The target was a DUF3297 family protein from an unclassified Caulobacter.

Target sequence: MSDTPPDRLSVDPKSPFHDEAVLARGVGVRFKGEEKTNVEEYCVSEGWVRLAVGKKVDRNGNALTVKLQGPVEPYFEDIQQA

Starting nanobody, numbered sequentially along the chain: QVQLQESGGGLVQAGGSLRLSCAASGGALSDYNMGWFRQAPGKEREFVAASGRSGGRTYYADSVRGRFTISRDNAKNTVYLEMNSLKPEDTAVYYCAATRYLSTRNVSEDYFYFWGQGTQVTVSS

Structure prediction before any mutation:
């Protein structure tokens, strides 16, 4: 089994891409080669991330996000990076 | 939609201990990265401790490392801050906060969405 996060992952408990066991490990994301720590969802195969925009939340309590296109490399935070 | 309520603050002598509690309603704590922050009068709010969701990593500000411990009881939907070896400079209003980012590493207050009302901790010399 690969020790790589899934192709798509969301923090939203109502999303079909929410995975409690995966999220519990902490998932870091490099986007266009840069570390991004405000990612709420990504998709590797489609090449995008959703980044939080400031402190505002919508009426459901979710952060307002922007979707940015580009190469996505997720990794588990509980594994030491080289 | 999650609401946070702190309790357990009070007056304590230097060298003493306190345990703060943060009870959550309207959402399960297992879905959130949790943090404790504090603000002394006339100062900016500062990071104290953070706990990644369920089984996640913990992080501490250098000023409290080794003295404070963050922990969770998901069955009670509550996060705790155990404070030992308290110093007068620990005097502040302590806030519980929550966020849902994928990463657990970012502990800046700008990344926390939901906040409690705060509980006062006063450490006398």
């Amino acid at each position: 089994m690969s020790d790589t996060p899934p192709d798509r992952l969301s923090v939203d408990p109502k999303s079909p891409f929410h995975d409690e066991a995966v999220l519990a490990r902490g998932v870091g994301v490099r986007f266009k080669g840069e570390e991004k720590t405000n990612v709420e969802e990504y998709c590797v195969s489609e090449g995008w991330v959703r980044l939080a925009v400031g402190k505002k939340v919508d009426r459901n309590g979710n952060a307002l996000t922007v979707k940015l296109q580009g190469p996505v490399e997720p990794y588990f935070e509980d594994i030491q990076q080289a | 939609q999650v609401q946070l309520q702190e309790s357990g603050g009070g007056l304590v002598q230097a060298g003493g201990s306190l345990r703060l509690s943060c009870a959550a309603s309207g959402g399960a704590l297992s879905d959130y990265n949790m943090g404790w922050f504090r603000q002394a009068p006339g100062k900016e709010r500062e990071f104290v401790a953070a706990s990644g969701r369920s089984g996640g990593r913990t992080y501490y500000a250098d000023s409290v490392r080794g003295r404070f411990t963050i922990s969770r009881d998901n069955a009670k939907n509550t996060v705790y801050l155990e404070m030992n070896s308290l110093k007068p400079e620990d005097t502040a209003v302590y806030y519980c906060a929550a966020t849902r980012y994928l990463s657990t590493r970012n502990v800046s207050e700008d990344y926390f969405y939901f906040w409690g009302q705060g509980t006062q901790v006063t450490v006398s010399s």

All structures here were modeled, and every binding outcome is a prediction drawn from those models rather than a measurement.

The first variant combined p.Leu102Tyr and p.Tyr113Phe in CDR3 of the starting nanobody, the initial template. Leu102 had nestled among target Leu9, Val11, Val27, Val39, Glu40 and Tyr42, with backbone hydrogen bonds to Val27 and Val39. Tyr113 had hydrogen-bonded to target Glu40 and lain against Ala63. Computed binding went down, and the complex could not be modeled reliably. Either crowding at 102 or the missing hydroxyl at 113 could have been responsible.

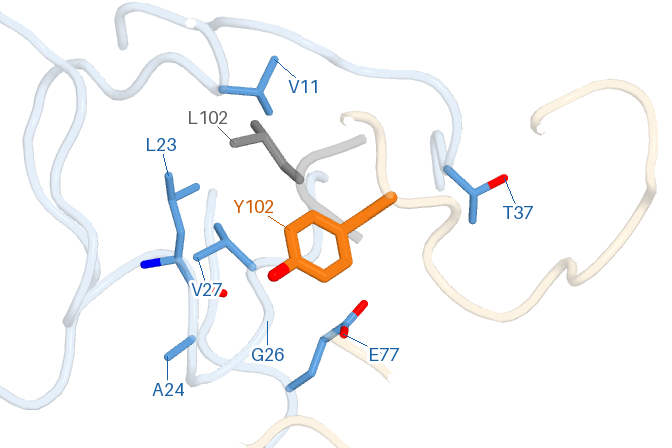
Replacement p.Leu102Tyr, laid onto the template's pose near target Val11, Leu23 and Val27, with the old side chain gray, the new one orange and target residues blue. Each close-up shows one of several predicted models, with close polar atoms joined by dashes; the description keeps to bonds found in a majority of the models.

In p.Phe114His, the replaced CDR3 residue had only grazed target Gly61. Computed binding was essentially unchanged, and the template stayed. Histidine brushed target Val57 and Gly61, apparently too lightly for the ring's polarity to matter.

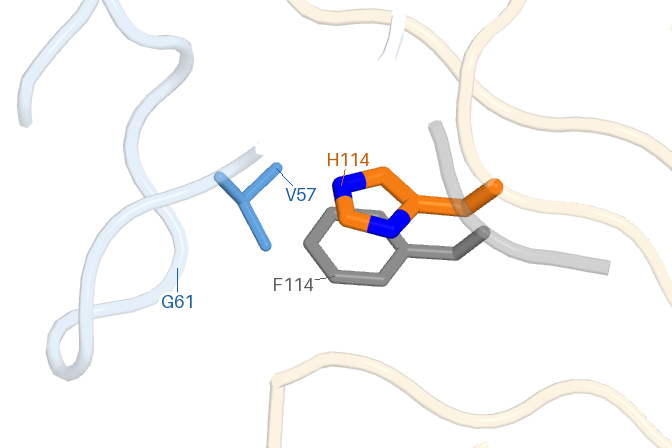
Replacement p.Phe114His beside target Val57 and Gly61.

With p.Leu102Trp, a double ring took the place of the leucine lodged among target Leu9, Val11 and Val27. This was computed to be strongly unfavorable. No dependable pose emerged, suggesting that tryptophan was too bulky for the pocket.

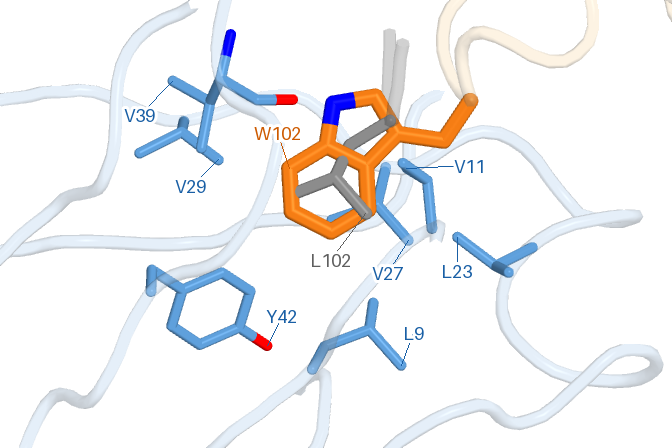
Replacement p.Leu102Trp among target Leu9, Val11, Val27 and Tyr42.

A single nonpolar ring went into the same hydrophobic pocket with p.Leu102Phe. Computed binding went down. Phenylalanine reached additional target residues, including Leu23 and Val29, and binder Arg105 gained a backbone hydrogen bond to target Glu77, but the backbone bond from position 102 to target Val39 disappeared. The ring may have fitted only by displacing the loop's main chain.

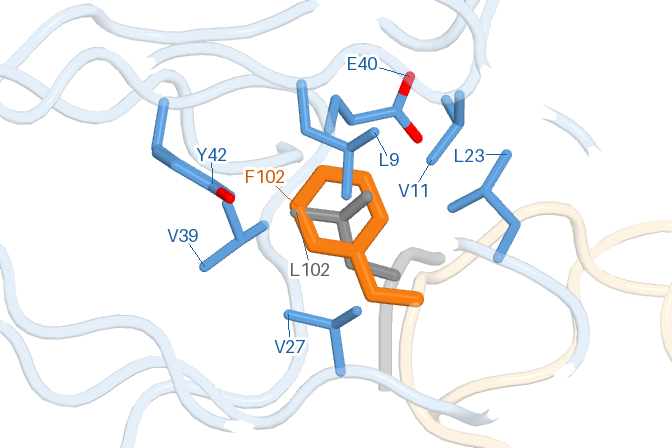
Replacement p.Leu102Phe among target Leu9, Leu23, Val27 and Val39.

Farther along CDR3, p.Asn106Leu changed a residue that had rested on Thr37 in a target loop. The replacement was computed to be neutral and was not kept. Leucine made no lasting target contact, and binder Tyr113 lost its hydrogen bond to target Glu40, so neither interaction seemed essential.

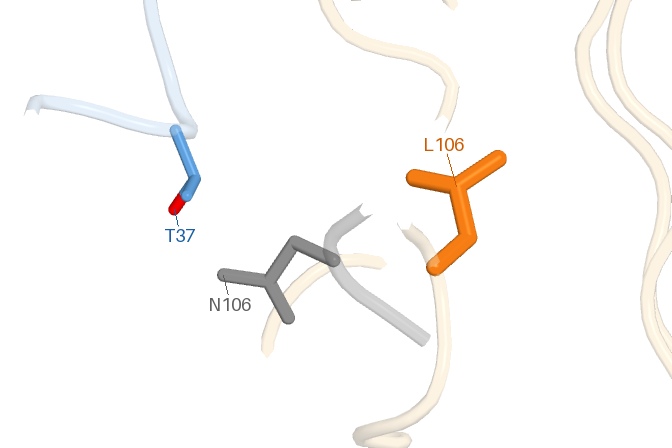
Replacement p.Asn106Leu near target Thr37.

The variant p.Asn106His offered target Thr37 a polar ring instead of the amide. Computed binding again held level, leaving the template in place. Histidine leaned on Thr37 as asparagine had, consistent with a tolerant position.

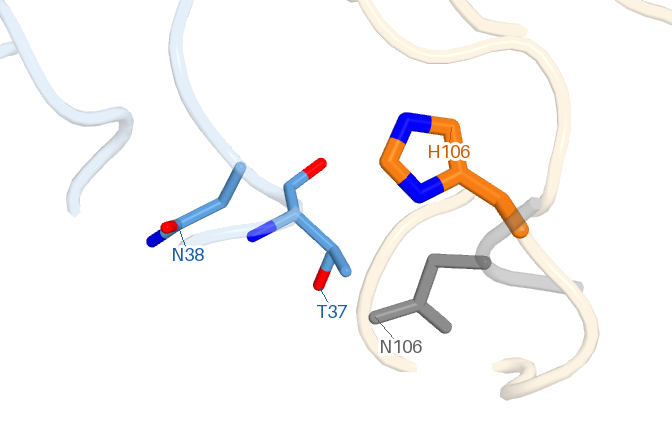
Replacement p.Asn106His beside target Thr37 and Asn38.

Next, p.Leu102Arg put a long, charged side chain where leucine had met target Leu9, Val11 and Val39. Computed binding dropped sharply, and the nanobody's placement became uncertain. Burying a charge among nonpolar groups strips away its water with little compensation, which probably contributed.

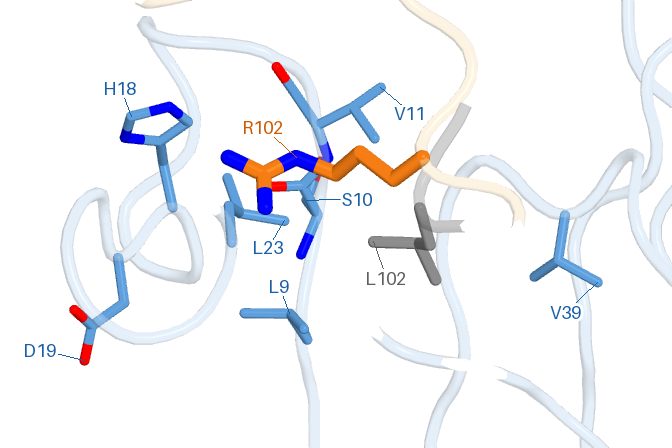
Replacement p.Leu102Arg, laid onto the template's pose near target Leu9, Val11, Leu23 and Val39.

The replacement p.Arg100Thr shortened a CDR3 side chain that had lain against target Val11. It was computed to be unfavorable. Threonine gave up that contact and hydrogen-bonded to target Glu40, while binder Asn106 bonded to the backbone of target Thr37. A short, beta-branched residue may have suited this part of the loop poorly despite the added bonds.

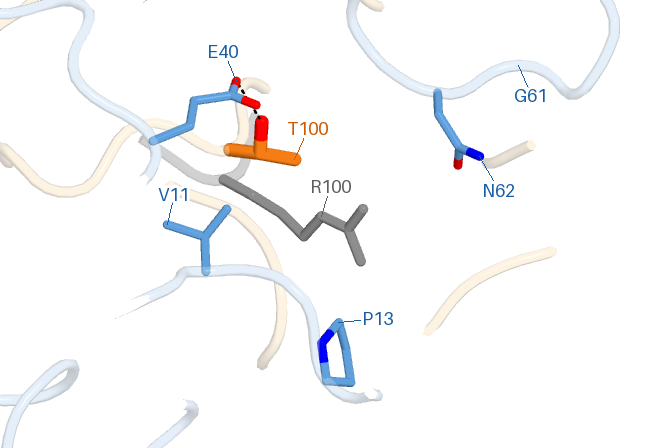
Replacement p.Arg100Thr near target Val11 and Glu40.

In CDR2, p.Arg53Lys kept the positive charge of a residue that had pressed against Leu23 in a target helix. Computed binding went down, with no trustworthy pose. Charge alone appeared insufficient, and arginine's broad, flat guanidinium group may have covered the leucine better.

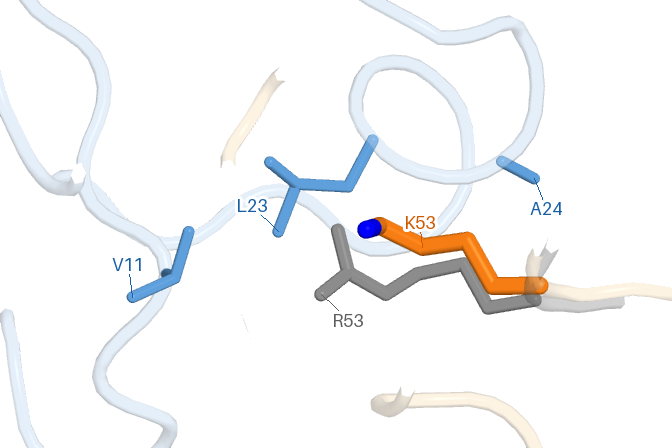
Replacement p.Arg53Lys near target Leu23 and Ala24.

Neighboring residues changed together in p.Leu102Lys and p.Ser103Tyr. Leu102 had filled the pocket, while Ser103 had paired its backbone with target Val27, touched Thr37 and hydrogen-bonded to Glu77. The combination was computed to be highly unfavorable and yielded no reliable complex. A buried charge and a crowding ring were both plausible causes, and their effects could not be separated.

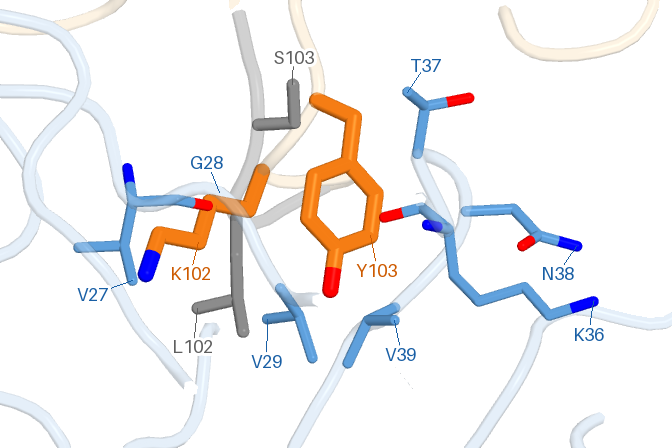
Replacements p.Leu102Lys and p.Ser103Tyr, laid onto the template's pose near target Val27, Thr37 and Val39.

Another variant paired p.Asp31Leu in CDR1 with p.Gly56His in CDR2. Asp31 had skimmed target Pro13 and His18, and Gly56 had no persistent partner. Computed binding went up, and this variant became the template. Leu31 only brushed target His18 and Glu20, and His56 stayed clear of the target. However, binder Ser54, Arg57 and Asn106 gained hydrogen bonds to the backbones of target Ala24, Glu77 and Thr37, respectively. Removing an acid near Glu20 or stiffening CDR2 might have helped, but neither replacement could be credited alone.

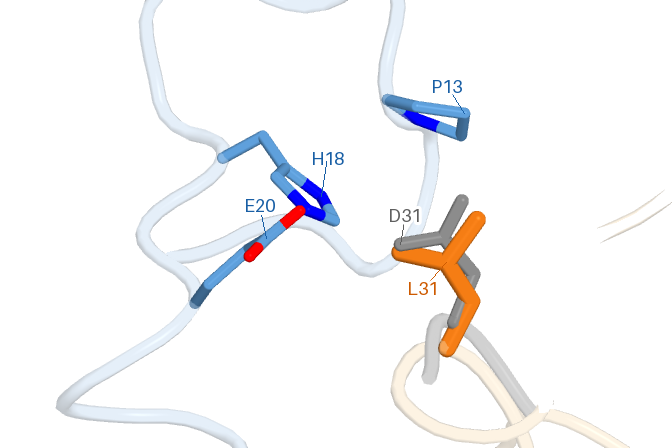
Replacement p.Asp31Leu near target Pro13, His18 and Glu20.

On this template, p.Ser103Arg was combined with p.Asn106Ser. Ser103 had bonded to target Val27 and Glu77, and Asn106 to target Thr37. The pair was computed to be unfavorable. Arg103 kept the backbone pairing and formed salt bridges with target Glu35 and Glu77, while Ser106 lost contact. Binder Arg105 lost its links to target Glu35 and Tyr75, and binder Ser54 its bond to target Ala24. The new arginine may have competed with Arg105, though the cost could not be assigned to either replacement.

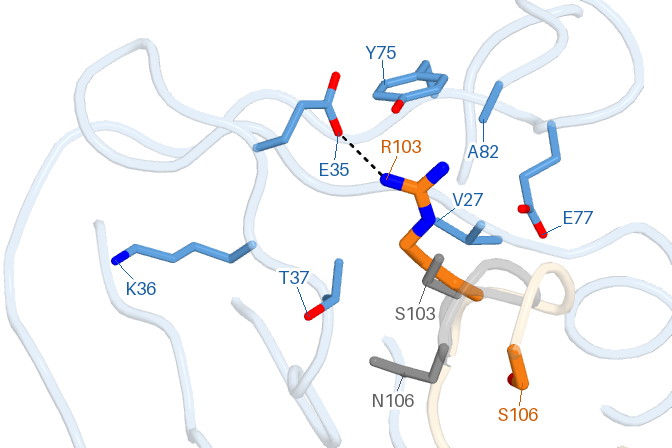
Replacements p.Ser103Arg and p.Asn106Ser near target Val27, Glu35, Thr37 and Glu77.

Then p.Leu102Tyr was tested alone, replacing the leucine held between target Val11, Val39 and their neighbors. Computed binding fell steeply, and no convincing pose was found. Tyrosine was therefore disruptive without any change at 113, probably because it brought both bulk and a hydroxyl into a snug, nonpolar space.

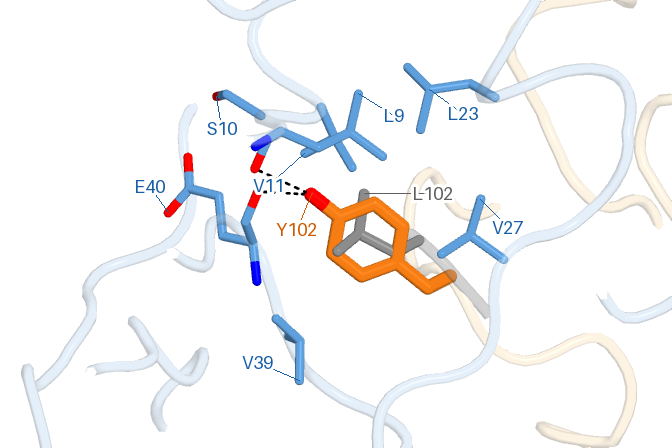
Replacement p.Leu102Tyr among target Leu9, Val11, Val27 and Val39.

Back in CDR1, p.Leu31Arg replaced the leucine that had lightly touched target His18 and Glu20. Computed binding went down. Arginine did form a salt bridge with Glu20, so the contacts did not explain the decline. An exposed ion pair may simply repay too little for restraining a flexible side chain.

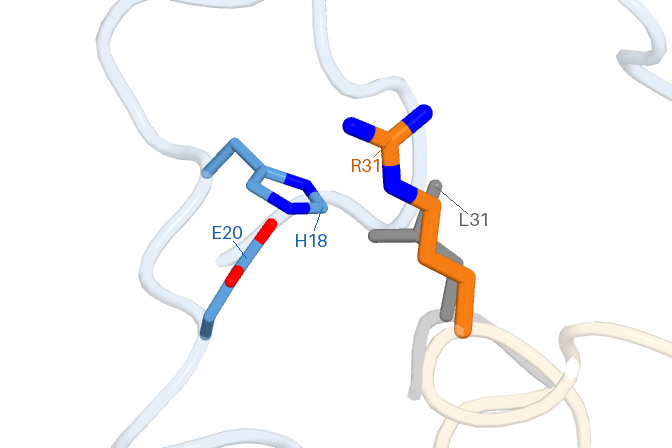
Replacement p.Leu31Arg near target His18 and Glu20.

With p.Tyr111Asp, a small acid replaced a CDR3 ring that had rested on target Asn38. This was computed to be favorable and was carried forward as the template. Aspartate scarcely reached target Thr37, binder Asn106 lost a hydrogen bond to that residue, and binder Leu102 gained contact with target Glu41. Removing the ring may have let the loop settle, but the contacts offered no clear explanation.

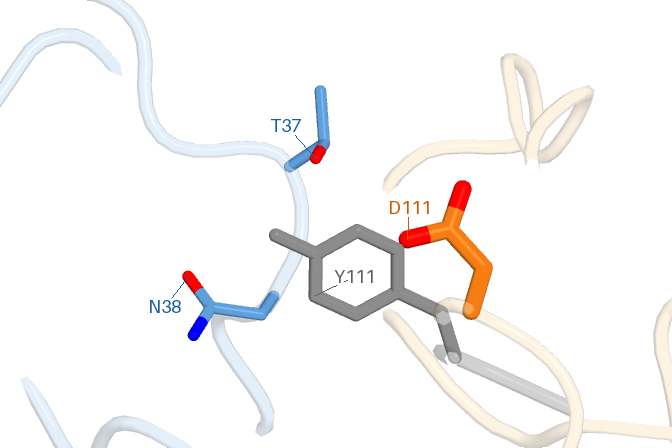
Replacement p.Tyr111Asp near target Thr37 and Asn38.

The variant p.Leu102Asn substituted a polar residue of similar size for the leucine, which now touched target Leu9 through Val11 and Val39 through Tyr42. Computed binding went far down, and the docking was uncertain. Together with the larger replacements, this suggested that the pocket required hydrophobicity as well as the proper size.

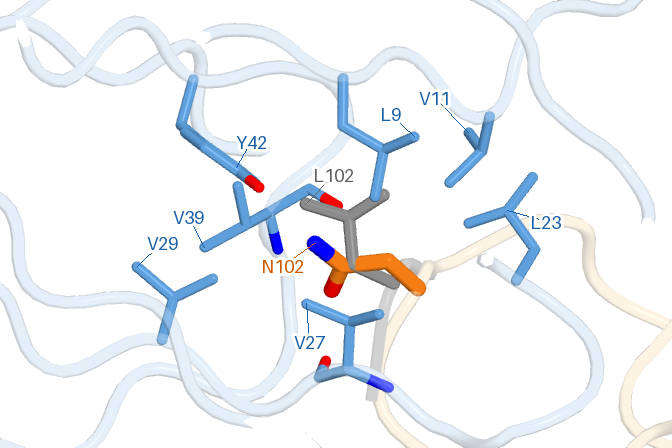
Replacement p.Leu102Asn among target Leu9, Val11, Val39 and Tyr42.

In p.Ser103Gly with p.Arg105Met, both replaced residues had engaged target Glu77, the serine by a hydrogen bond and the arginine by a salt bridge. Ser103 had also met target Val27 and Thr37, and Arg105 target Glu35 and Tyr75. The variant was computed to be very unfavorable. Glycine kept only the backbone pairing with Val27, and methionine found no stable partner. Binder Leu102 lost its own backbone bond to Val27, and binder Ser54 left target Ala24. New contacts, including one from binder Thr104 to target Glu35, did not compensate. Lost polar anchoring and a looser backbone could each have contributed.

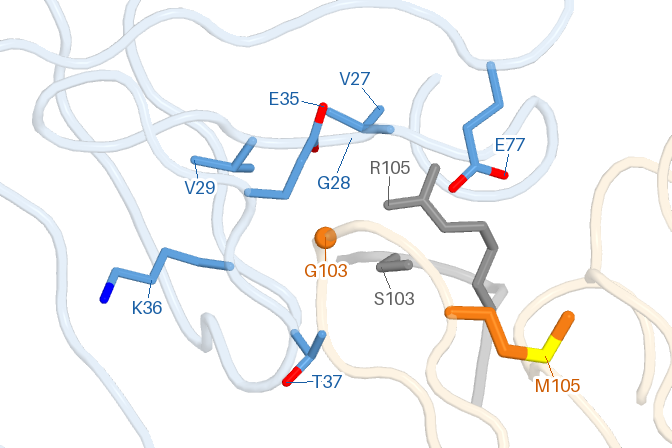
Replacements p.Ser103Gly and p.Arg105Met near target Val27, Glu35, Thr37 and Glu77.

The replacement p.Arg100Leu removed the charge from the residue lying against target Val11. Computed binding stayed about the same, and arginine was retained. Leucine made only glancing contact with target Val11 and Glu40, while binder Asp111 bonded to target Thr37 and binder Tyr113 met target Ala52. The charge seemed dispensable, so threonine's earlier cost may have reflected its shape or polarity.

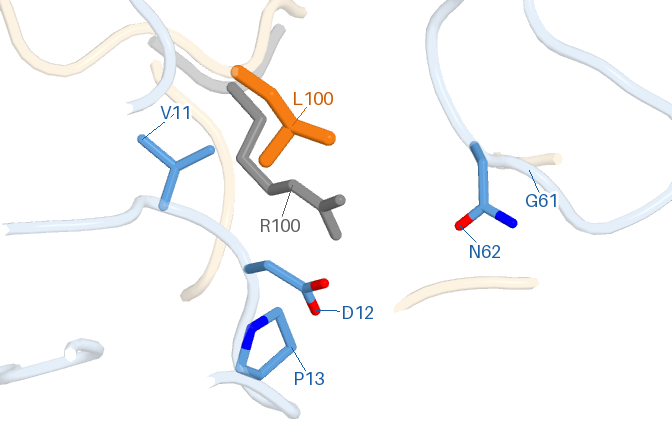
Replacement p.Arg100Leu near target Val11, Pro13 and Gly61.

In p.Tyr101Arg, the outgoing CDR3 ring had covered target Thr37, Asn38, Glu40 and Ala52. Computed binding went up, making this variant the template. Arginine still lay along Asn38 and Glu40 and added a salt bridge to Glu40. Binder Gln1 and Arg100 gained hydrogen bonds to the backbones of target Asp58 and Gly61, respectively, while binder Leu102 lost contact with target Glu41. Pairing with the acid beside the pocket while preserving some packing was the likely benefit.

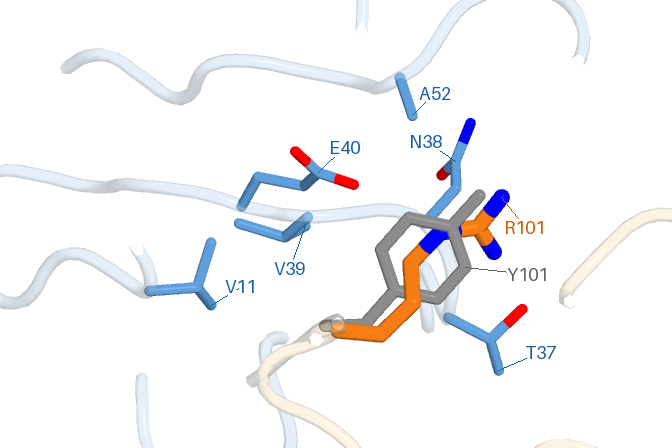
Replacement p.Tyr101Arg near target Asn38, Glu40 and Ala52.

The best design overall carried p.Asp31Leu, p.Gly56His, p.Tyr101Arg and p.Tyr111Asp. Its computed binding was far above that of the starting nanobody, and its interface was modeled with confidence.

Final sequence: QVQLQESGGGLVQAGGSLRLSCAASGGALSLYNMGWFRQAPGKEREFVAASGRSGHRTYYADSVRGRFTISRDNAKNTVYLEMNSLKPEDTAVYYCAATRRLSTRNVSEDDFYFWGQGTQVTVSS

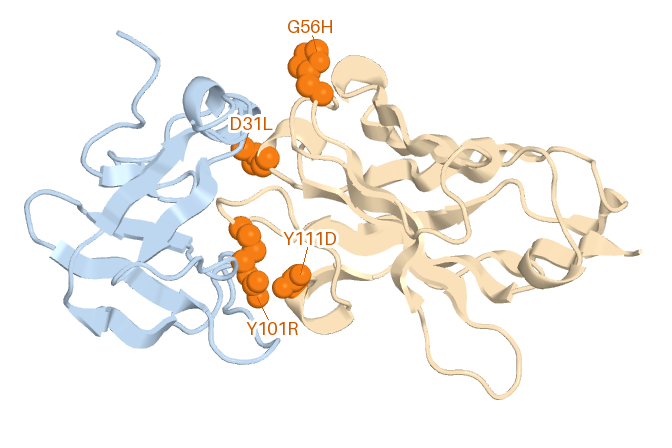
The whole final complex, with the target pale blue, the binder pale orange and side chains that differ from the start as orange spheres.

The predictions favored a binder anchored by Leu102 in the pocket formed by target Leu9, Val11, Val39 and Tyr42, with its backbone bonded to target Val27 and Val39. Aromatic, charged and polar replacements there all lowered computed binding. Around that anchor, the models preferred arginine at binder position 101 facing target Glu40, and arginine over lysine at 53 against target Leu23. Binder Ser103 and Thr104 supplied hydrogen bonds to target Glu77, and Ser103 and Arg105 were best left alone, although they were changed only in pairs of replacements.

Toward the edges, the predictions favored Leu31 together with His56, and aspartate over tyrosine at 111. Position 100 accepted arginine or leucine but fared worse with threonine, while 106 and 114 tolerated their single replacements. The models argued against disturbing the central backbone pairing or pursuing extra contacts for their own sake, since new salt bridges at 31 and 103 both accompanied lower computed binding.